# Tuning an antibody Fv against Antitoxin

Target, Antitoxin: MSSNLPLAVDIADTVARAKEKHSPVDVHAKAKELHEAYPDADATHSDIAEVLLDETKDAGVQEGDGRPGRK

Starting Fv, with heavy (H:) and light (L:) chains each numbered sequentially: VH: EVQLVQSGPEVKKPGASIKVSCRASGYTFTSGDITWVRQAPGQGLEWMGWIVINSGRTNSAQKFQGRVTMTTDTSTSTAYMEVRSLRSDDTAVYYCARLSILLFGSKGSDYWGQGTLVTVSS VL: DIVMTQSPLSLPVTLGQPASISCRSSRGVFHTLGIRLLNWFQQRPGQSPRRLIHNLSKRDSGVPDRFSGSGSRTDFTLKISRVEAEDVGVYYCMQLVQGLFTFGQGTKVEIK

Co-folded model of the target and the binder:
Amino acid sequence: MSSNLPLAVDIADTVARAKEKHSPVDVHAKAKELHEAYPDADATHSDIAEVLLDETKDAGVQEGDGRPGRK
Amino acid sequence: EVQLVQSGPEVKKPGASIKVSCRASGYTFTSGDITWVRQAPGQGLEWMGWIVINSGRTNSAQKFQGRVTMTTDTSTSTAYMEVRSLRSDDTAVYYCARLSILLFGSKGSDYWGQGTLVTVSS
Amino acid sequence: DIVMTQSPLSLPVTLGQPASISCRSSRGVFHTLGIRLLNWFQQRPGQSPRRLIHNLSKRDSGVPDRFSGSGSRTDFTLKISRVEAEDVGVYYCMQLVQGLFTFGQGTKVEIK
């Protein structure tokens, strides 16, 4: 019986810090980082990316990976 | 079966400290987290803080920051919550809980200790 | 700071009838993650709390299907489709936002 508490907190913290600093969130890169940090969470990279994307849109934070031409 | 068993009731004077214990059994203690909640007589539930067992990471409600410390002893599968500088309005039943916060998936159960009454009176 | 406001605070109900409890998160902030982590708890008289609903609308193990949760943005609802005598108690919503749990003030359900 695992808990997603630290993962949920880190998702929220990521977006809150980006909003505070007026900086974008690279959703793909951050989702990979969080997925690797919480291997026991029952979550895929895509699961985490979806939640990050939803939260960035809600907070008015820009999505961005910094690479030209990304979709 | 999952159980959380708390230490017994205590009477304290203002200015003292209280350390409530919460002994877990029936699951892998180190893979979880423990949440502390209190309830003053006749009042609602008030979140105090949480601790992630394997990392020791904590967070607490602003009103308790500076006077609440949460710790664990993994060798005895026990969580502790200490409140320093007690006041009469800290009189409450203190609960520990394993809430199993779920962001994905649909299956879940929570487990609560029986509560510890702490009475702060002069 | 996030405040969860429940309505009503006292809810007298008739056995076999539906009941509805509202919970509102404080003004002006839509928190998608907070919606995902919206929970409902029941505390029967003299007992420790018990979670009924997690993740907005998912029933915890062993919770009867007469309990359902719903909501969007800042407005959330717990419904009991047919109230039974064992449903007497106080009901709390709870949300996790930015690493902080916040309970509503509670709704006391009584049989009238």
């Amino acid at each position: 019986m695992s808990s997603n508490l630290p993962l949920a907190v880190d998702i929220a913290d990521t977006v809150a810090r980006a909003k505070e600093k007026h900086s974008p969130v690279d959703v793909h890169a951050k989702a990979k980082e969080l997925h690797e940090a919480y291997p026991d969470a029952d979550a895929t990279h895509s699961d985490i990316a979806e939640v990050l994307l939803d939260e960035t849109k809600d907070a008015g934070v820009q999505e961005g990976d910094g690479r030209p031409g990304r979709k | 079966e999952v159980q959380l068993v708390q230490s017994g009731p205590e009477v304290k004077k203002p200015g003292a400290s209280i350390k409530v214990s919460c002994r877990a059994s029936g699951y892998t203690f180190t893979s979880g987290d423990i949440t502390w909640v209190r309830q003053a007589p006749g009042q609602g539930l008030e979140w105090m803080g949480w601790i992630v067992i394997n990392s020791g990471r904590t967070n607490s409600a602003q009103k308790f920051q500076g006077r609440v410390t949460m710790t664990t002893d993994t060798s005895t599968s026990t969580a502790y919550m200490e409140v320093r500088s007690l006041r009469s309005d800290d009189t409450a039943v203190y609960y520990c809980a394993r809430l199993s916060i779920l962001l994905f998936g649909s299956k879940g159960s929570d487990y609560w200790g029986q509560g510890t009454l702490v009475t702060v009176s002069s | 700071d996030i405040v969860m406001t429940q309505s009503p605070l006292s809810l007298p109900v008739t056995l076999g009838q539906p009941a509805s409890i509202s919970c509102r998160s404080s003004r002006g902030v839509f928190h998608t993650l907070g919606i995902r982590l919206l929970n409902w708890f029941q505390q029967r008289p003299g007992q420790s709390p018990r979670r009924l609903i997690h993740n907005l609308s998912k029933r915890d193990s062993g919770v009867p299907d007469r309990f359902s949760g719903s909501g969007s943005r800042t407005d959330f609802t717990l419904k009991i489709s047919r109230v039974e005598a064992e449903d007497v108690g106080v009901y709390y919503c709870m949300q996790l936002v930015q690493g902080l749990f916040t309970f509503g003030q509670g709704t006391k359900v009584e049989i009238k």

All structures and binding outcomes here come from computation, not from experiment.

## The acidic helix and its neighboring surface

What happens with T to S at position L:32, in CDR-L1?

Result: The mutation is predicted to improve binding, and this mutant becomes the running best. L:T32 lay against target D54 and D58, hydrogen bonding to D58 through its backbone. Serine keeps that bond and adds others to E55 and D58. Losing the methyl group may let the hydroxyl settle closer to these acidic side chains.

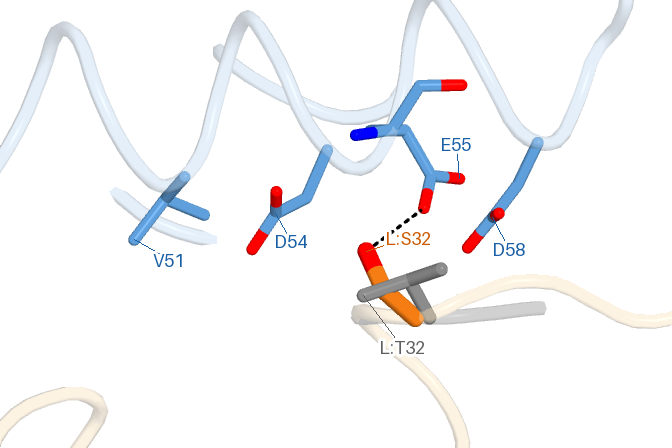
T to S at position L:32 beside target D54, E55 and D58, with the old side chain gray, the new one orange and the target's residues blue. Dashes in these pictures mark polar contacts in a single prediction; only those that persist from model to model count as bonds in the text.

How does F to Y at position H:104 fare together with Y to E at position H:111?

Result: Predicted affinity is far lower. H:F104 touched target N4, A43, D47 and V51, whereas tyrosine retains only D47. H:E111 gives up the contact with target M1, and CDR-H3 loses some backbone hydrogen bonds near the target's N-terminus. Either mutation could be responsible, and neither is kept.

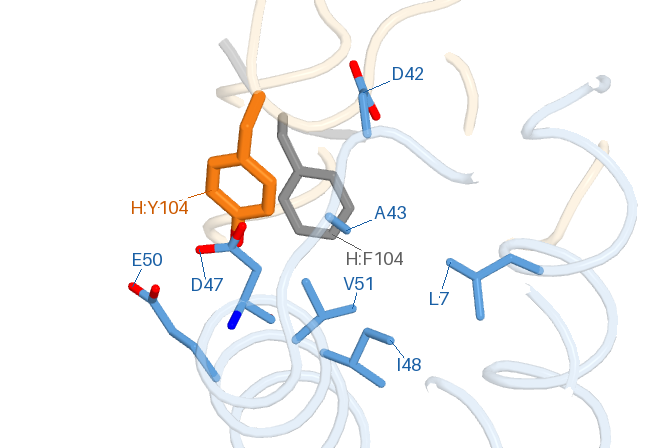
F to Y at position H:104, with target A43, D47 and V51.

What about V to W at position H:52 with S to R at position L:32?

Result: This mutant comes out far behind in the prediction. H:V52 rested on target P6, while L:S32 bonded to target E55 and D58. Both replacements are much larger, so crowding is plausible, but the mutant cannot be placed reliably enough to tell.

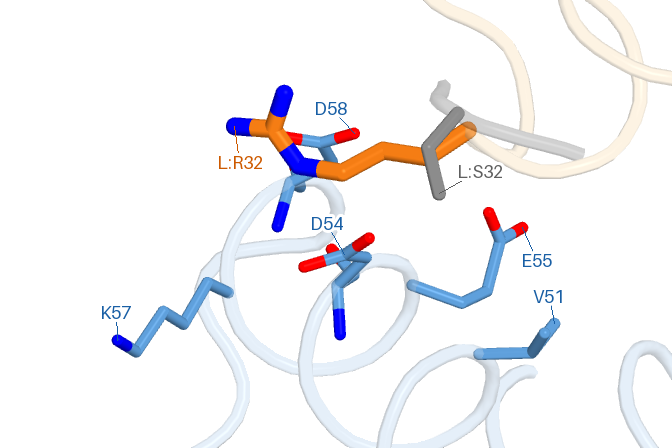
S to R at position L:32, overlaid on the earlier pose near target D54, E55 and D58.

## Around the target's N-terminus

What follows from D to T at position H:33 plus G to L at position L:99?

Result: The pair is predicted to impair binding severely. H:D33 hydrogen bonded to target S3 and lay against L5, while L:G99 only grazed target V9. Threonine removes a charged acceptor and leucine adds bulk, but the new binding geometry is too uncertain to show which matters.

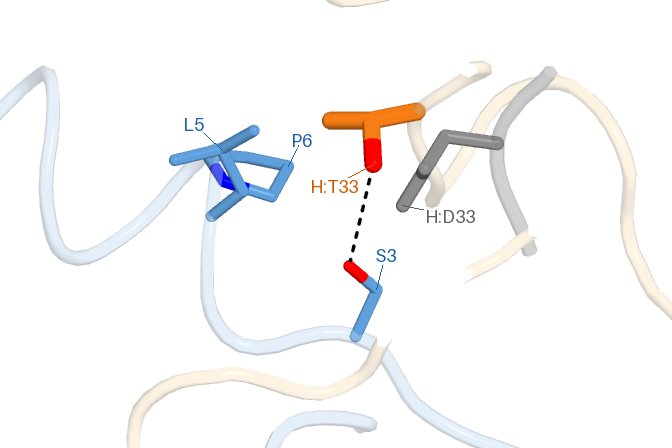
D to T at position H:33, near target S3, L5 and P6.

How does the complex respond to W to L at position H:50 alone?

Result: The mutation is predicted to destabilize the complex greatly. H:W50 covered target L5 and V9, and no dependable arrangement emerges without it. Leucine is also hydrophobic, so the breadth of the indole ring is probably what suits this patch.

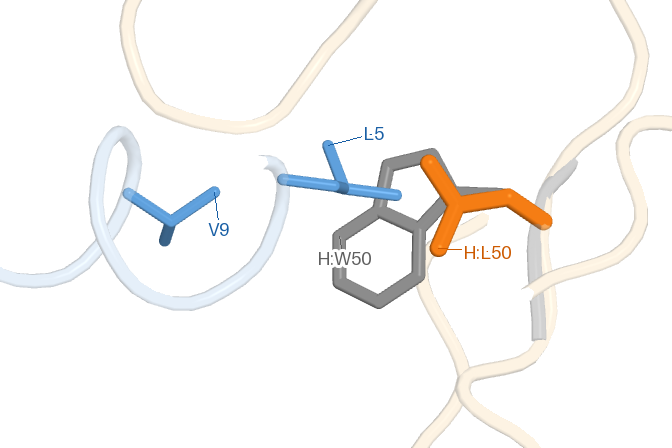
W to L at position H:50, superimposed on the earlier pose with target L5 and V9.

What is the effect of G to W at position H:32 with H to R at position L:31?

Result: This mutant outperforms the running best in silico, and both mutations are carried forward. H:G32 had no lasting contact, but tryptophan spreads over target M1, S2 and S3, and neighboring H:S31 now engages S2 and S3. L:R31 rests against target E55 and D58, which histidine only brushed. Added surface and complementary charge may both help, despite a few contacts lost elsewhere.

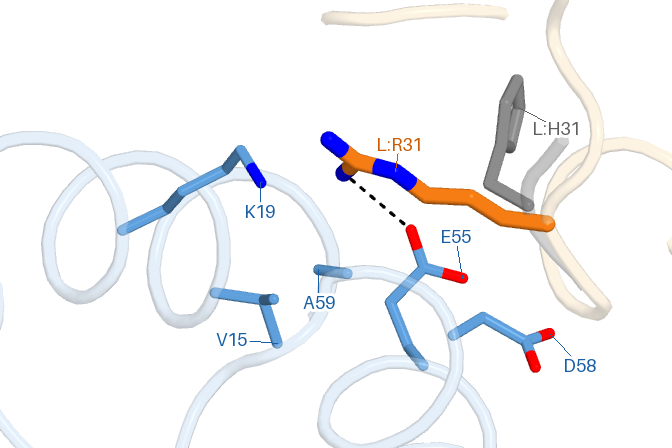
H to R at position L:31, with target E55 and D58.

## CDR-L1 and the central loops

Where do S to A at position L:32 and L to F at position L:33 leave the design?

Result: It falls far behind in the prediction. Alanine loses the serine's contact with target D54 and its hydrogen bonds to D58. L:F33 keeps the leucine's packing partners, target I11, A12, V51 and E55, and adds A8, but its backbone no longer bonds to E55. The extra packing apparently cannot replace the polar contacts.

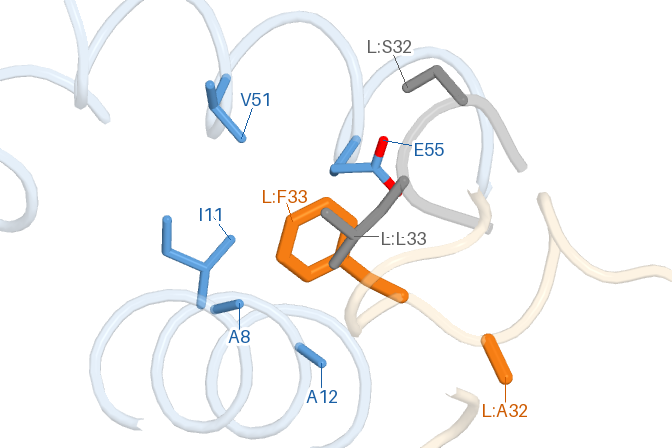
S to A at position L:32 and L to F at position L:33, with the old binder overlaid on the new pose near target I11, A12 and E55.

What comes of I to L at position H:101 alongside L to V at position L:96?

Result: Predicted affinity is about the same, so the running best stands. H:I101 only skimmed target N4 and L5, while leucine forms a backbone-to-backbone hydrogen bond with N4. The shorter L:V96 no longer reaches target L5. The gain and loss may cancel, or both may be minor.

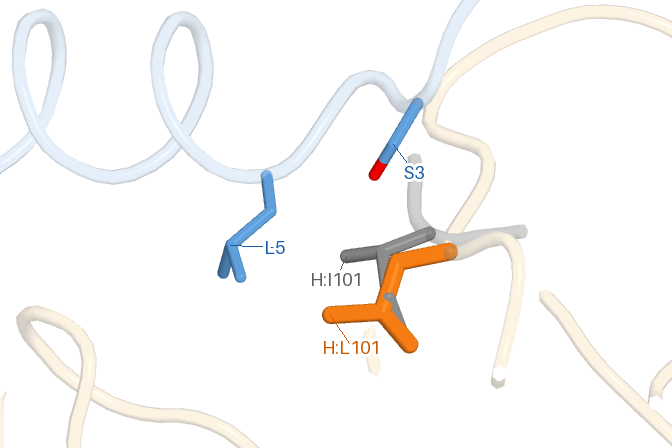
I to L at position H:101, beside target S3 and L5.

And I to V at position H:101 with R to S at position L:31?

Result: The mutant finishes roughly level in the prediction and is not adopted. H:V101 touches target N4 and L5 and bonds to the N4 backbone. L:S31 exchanges the arginine's packing against target E55 and D58 for a hydrogen bond to E55. Both positions seem to allow some variation.

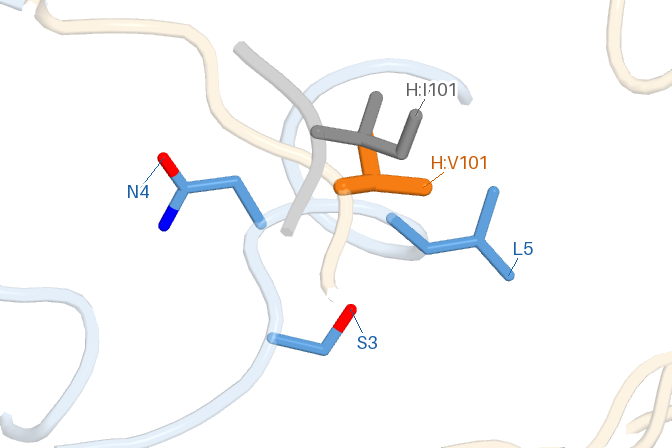
I to V at position H:101, with target S3, N4 and L5.

What does G to I at position L:99 do by itself?

Result: It is predicted to impair binding. Isoleucine sits against target V9, which glycine scarcely reached, so the contacts do not explain the loss. Perhaps CDR-L3 needs a backbone shape that glycine adopts more easily.

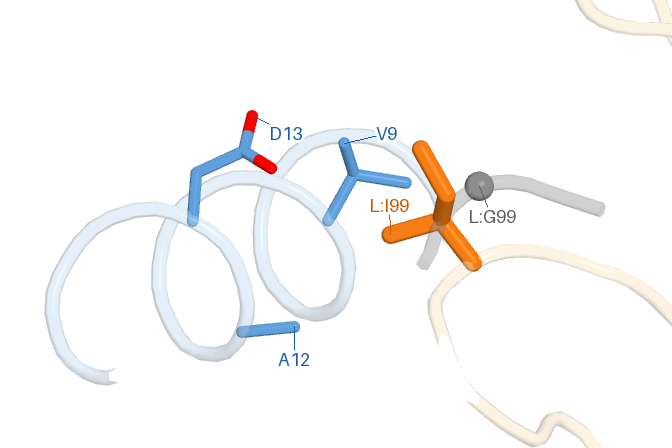
G to I at position L:99, near target V9, A12 and D13.

How does F to Y at position H:104 fare when paired with R to Y at position L:31?

Result: The mutant underperforms by a wide margin in silico. H:Y104 again keeps target D47 but loses A43 and V51, and L:Y31 keeps target E55 but loses D58. The repeated pattern suggests that a hydroxyl suits the nonpolar A43 and V51 surface poorly, although H:Y104 is never tested alone.

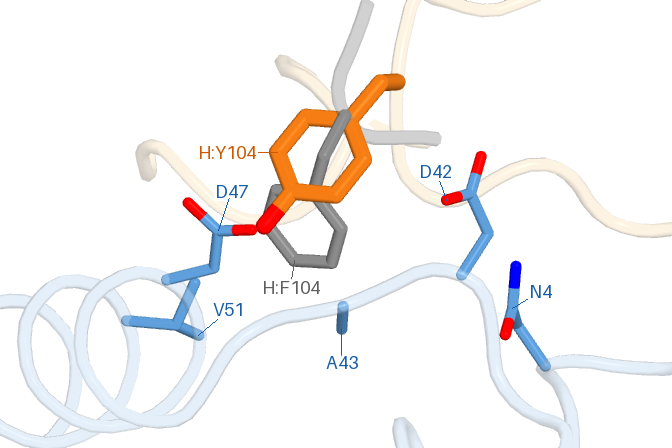
F to Y at position H:104, among target N4, A43, D47 and V51.

## The flanks: N-terminal tail and acidic patch

What happens on reverting W to G at position H:32?

Result: Predicted affinity is lower, so tryptophan stays. Glycine loses the contacts with target M1, S2 and S3, and H:S31 also releases S2 and S3. This single mutation isolates a contribution from H:W32, whose ring probably steadies the target's tail against CDR-H1.

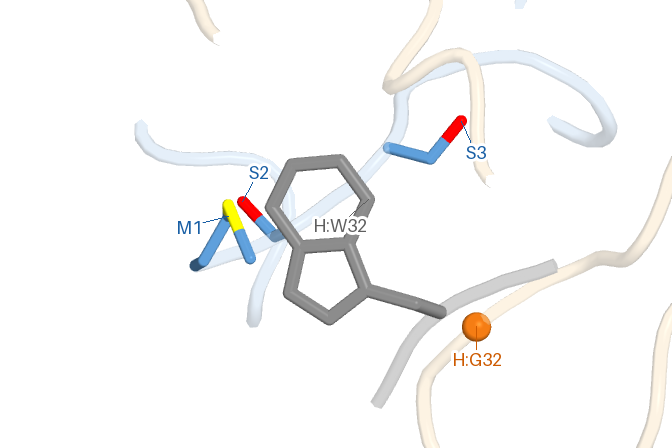
W to G at position H:32, with target M1, S2 and S3.

What do L to D at position H:102 and R to D at position L:36 bring?

Result: Together they are predicted to destabilize the complex strongly. L:R36 formed a salt bridge with target D54 and touched V51, while H:L102 grazed target N4. Neither aspartate holds a contact, and the binder shifts on the target. Repulsion from the acidic surface is a likely contributor.

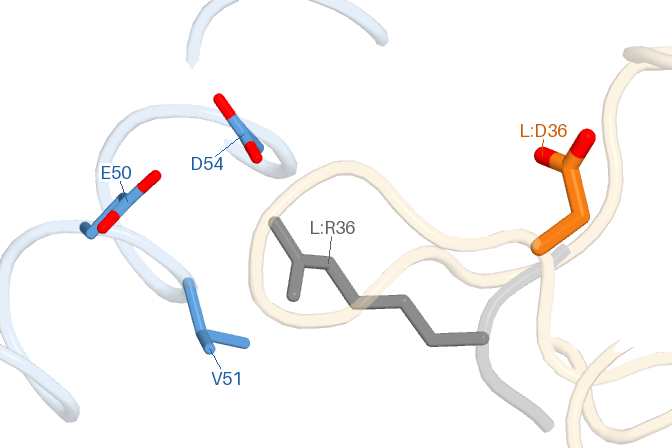
R to D at position L:36, near target E50, V51 and D54.

How about S to H at position L:32 with R to I at position L:36?

Result: This pair comes out behind in the prediction. L:H32 hydrogen bonds to target D54 and, through its backbone, to E55 and D58. L:I36, however, cannot form the salt bridge to target D54 and hardly reaches V51. Losing the positive charge may outweigh what histidine offers.

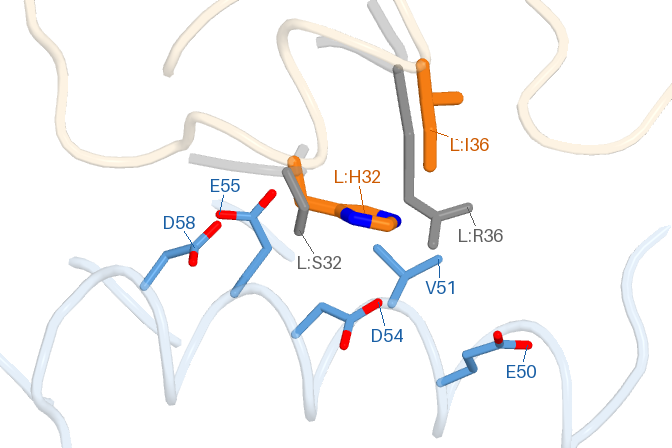
S to H at position L:32 and R to I at position L:36, with target V51, D54, E55 and D58.

What follows from S to A at position H:31 plus L to A at position L:56?

Result: Predicted affinity is higher, and this mutant becomes the running best. The mutated sites do not explain why: H:A31 loosens the serine's hold on target S2 and S3, and position L:56 has no stable target contact before or after. Elsewhere, L:F30 gains contacts with target A12, V15 and E55, while L:S32 loses its backbone bond to target D58. The benefit may come indirectly, through a repositioned CDR-L1.

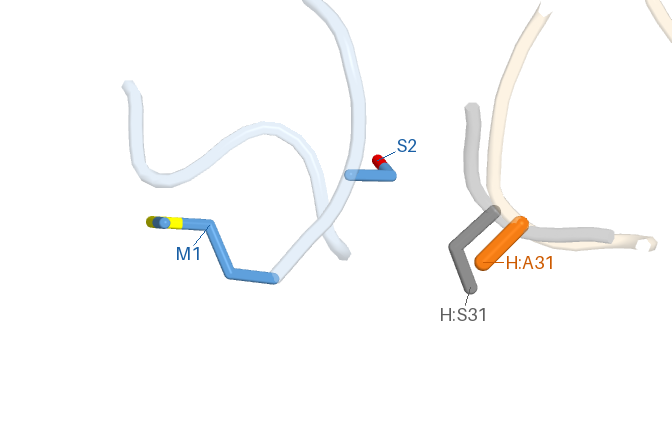
S to A at position H:31, beside target M1 and S2.

## Contacts along the target's helices

What is the effect of I to G at position H:101 with L to F at position L:33?

Result: The combination is predicted to impair binding sharply. Glycine loses the isoleucine's backbone bond to target N4 and its contact with L5. L:F33 retains only target A12, where leucine also reached I11, V51 and E55. A looser CDR-H3 and an ill-fitting ring could each contribute.

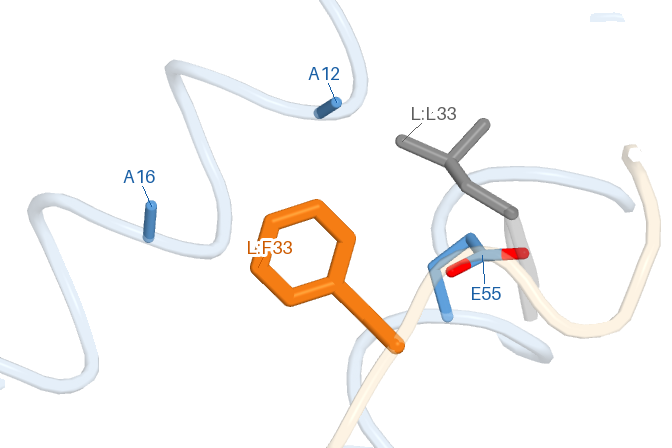
L to F at position L:33, with the old binder superimposed on the new pose near target A12, A16 and E55.

What does L to G at position L:33 do alone?

Result: Predicted affinity drops steeply. All the leucine's contacts disappear, including its backbone bond to target E55, and L:F30 lets go of target A12 and V15. New salt bridges from L:R36 to target E55 and D58 do not make up the difference. Leucine appears to anchor the loop across the two helical stretches.

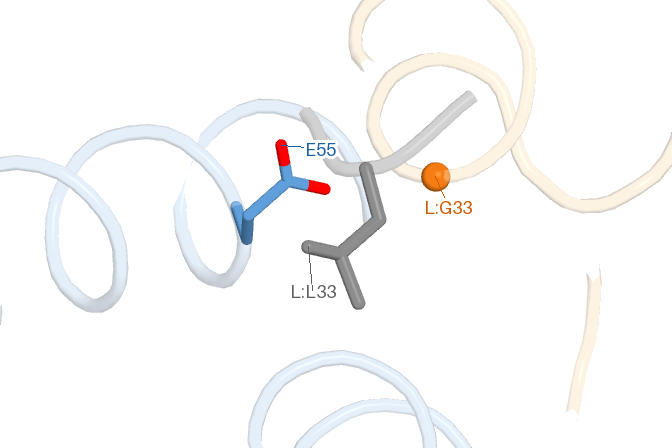
L to G at position L:33, with the old binder overlaid on the new pose beside target E55.

How does D to L at position H:33 fare with R to K at position H:57?

Result: The mutant underperforms heavily in silico. H:D33 hydrogen bonded to target S3, and H:R57 formed a salt bridge with target D10. The leucine side chain cannot hydrogen bond, while lysine keeps the charge with a different reach. With no trustworthy placement of the mutant, the cause remains open.

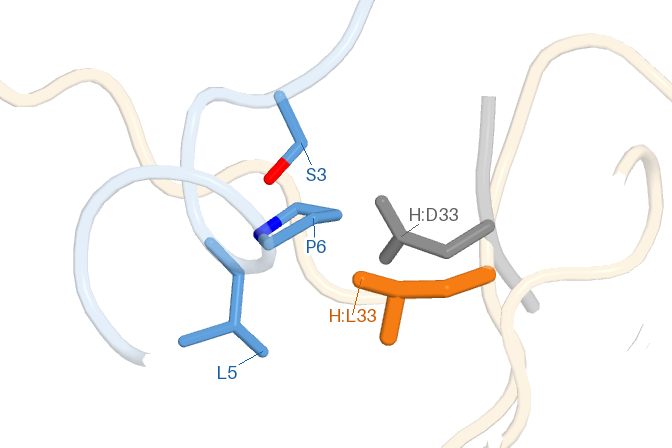
D to L at position H:33, near target S3, L5 and P6.

## What this target wants from a binder

The overall best design comes out far ahead of the start in the prediction, with a confidently modelled interface. It carries S to A at position H:31, G to W at position H:32, H to R at position L:31, T to S at position L:32 and L to A at position L:56.

Final Fv: VH: EVQLVQSGPEVKKPGASIKVSCRASGYTFTAWDITWVRQAPGQGLEWMGWIVINSGRTNSAQKFQGRVTMTTDTSTSTAYMEVRSLRSDDTAVYYCARLSILLFGSKGSDYWGQGTLVTVSS VL: DIVMTQSPLSLPVTLGQPASISCRSSRGVFRSLGIRLLNWFQQRPGQSPRRLIHNASKRDSGVPDRFSGSGSRTDFTLKISRVEAEDVGVYYCMQLVQGLFTFGQGTKVEIK

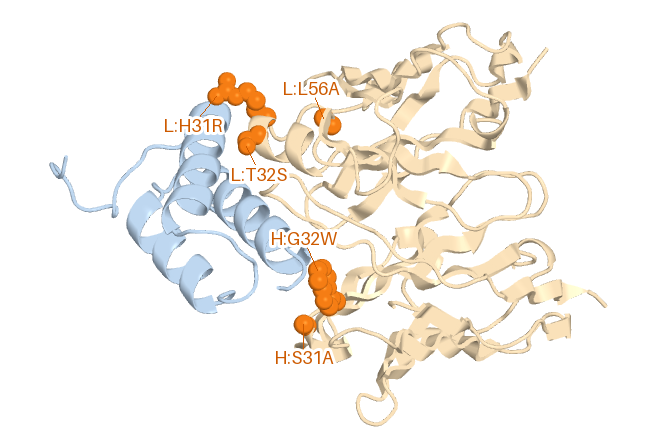
The whole final complex, with the target pale blue, the binder pale orange and side chains that differ from the start as orange spheres.

Around the target's N-terminus, the predictions favor broad aromatic side chains: H:W32 over target M1 to S3, and H:W50 against target L5. Between the helices, they favor leucine at L:33, spanning target I11, A12, V51 and E55. Single mutations support each of these, as well as glycine over isoleucine at L:99.

At target D54, E55 and D58, the predictions favor a small hydroxyl side chain at L:32 with positive charge nearby. In the final model, L:R31 pairs with D54 and framework L:R73 with D58, while L:R36 touches target V51. Paired mutations suggest, less directly, keeping L:R36, the hydrogen bond acceptor H:D33, the compact H:V52, the charged H:R57 and the nonpolar ring of H:F104. Position H:101 seems to accept isoleucine, leucine or valine.

The predictions argue against shrinking the hydrophobic anchors and, more tentatively, against negative charge at L:36, tyrosine at H:104 and phenylalanine at L:33. They favor designs that keep nonpolar packing and the neighboring hydrogen bonds intact together.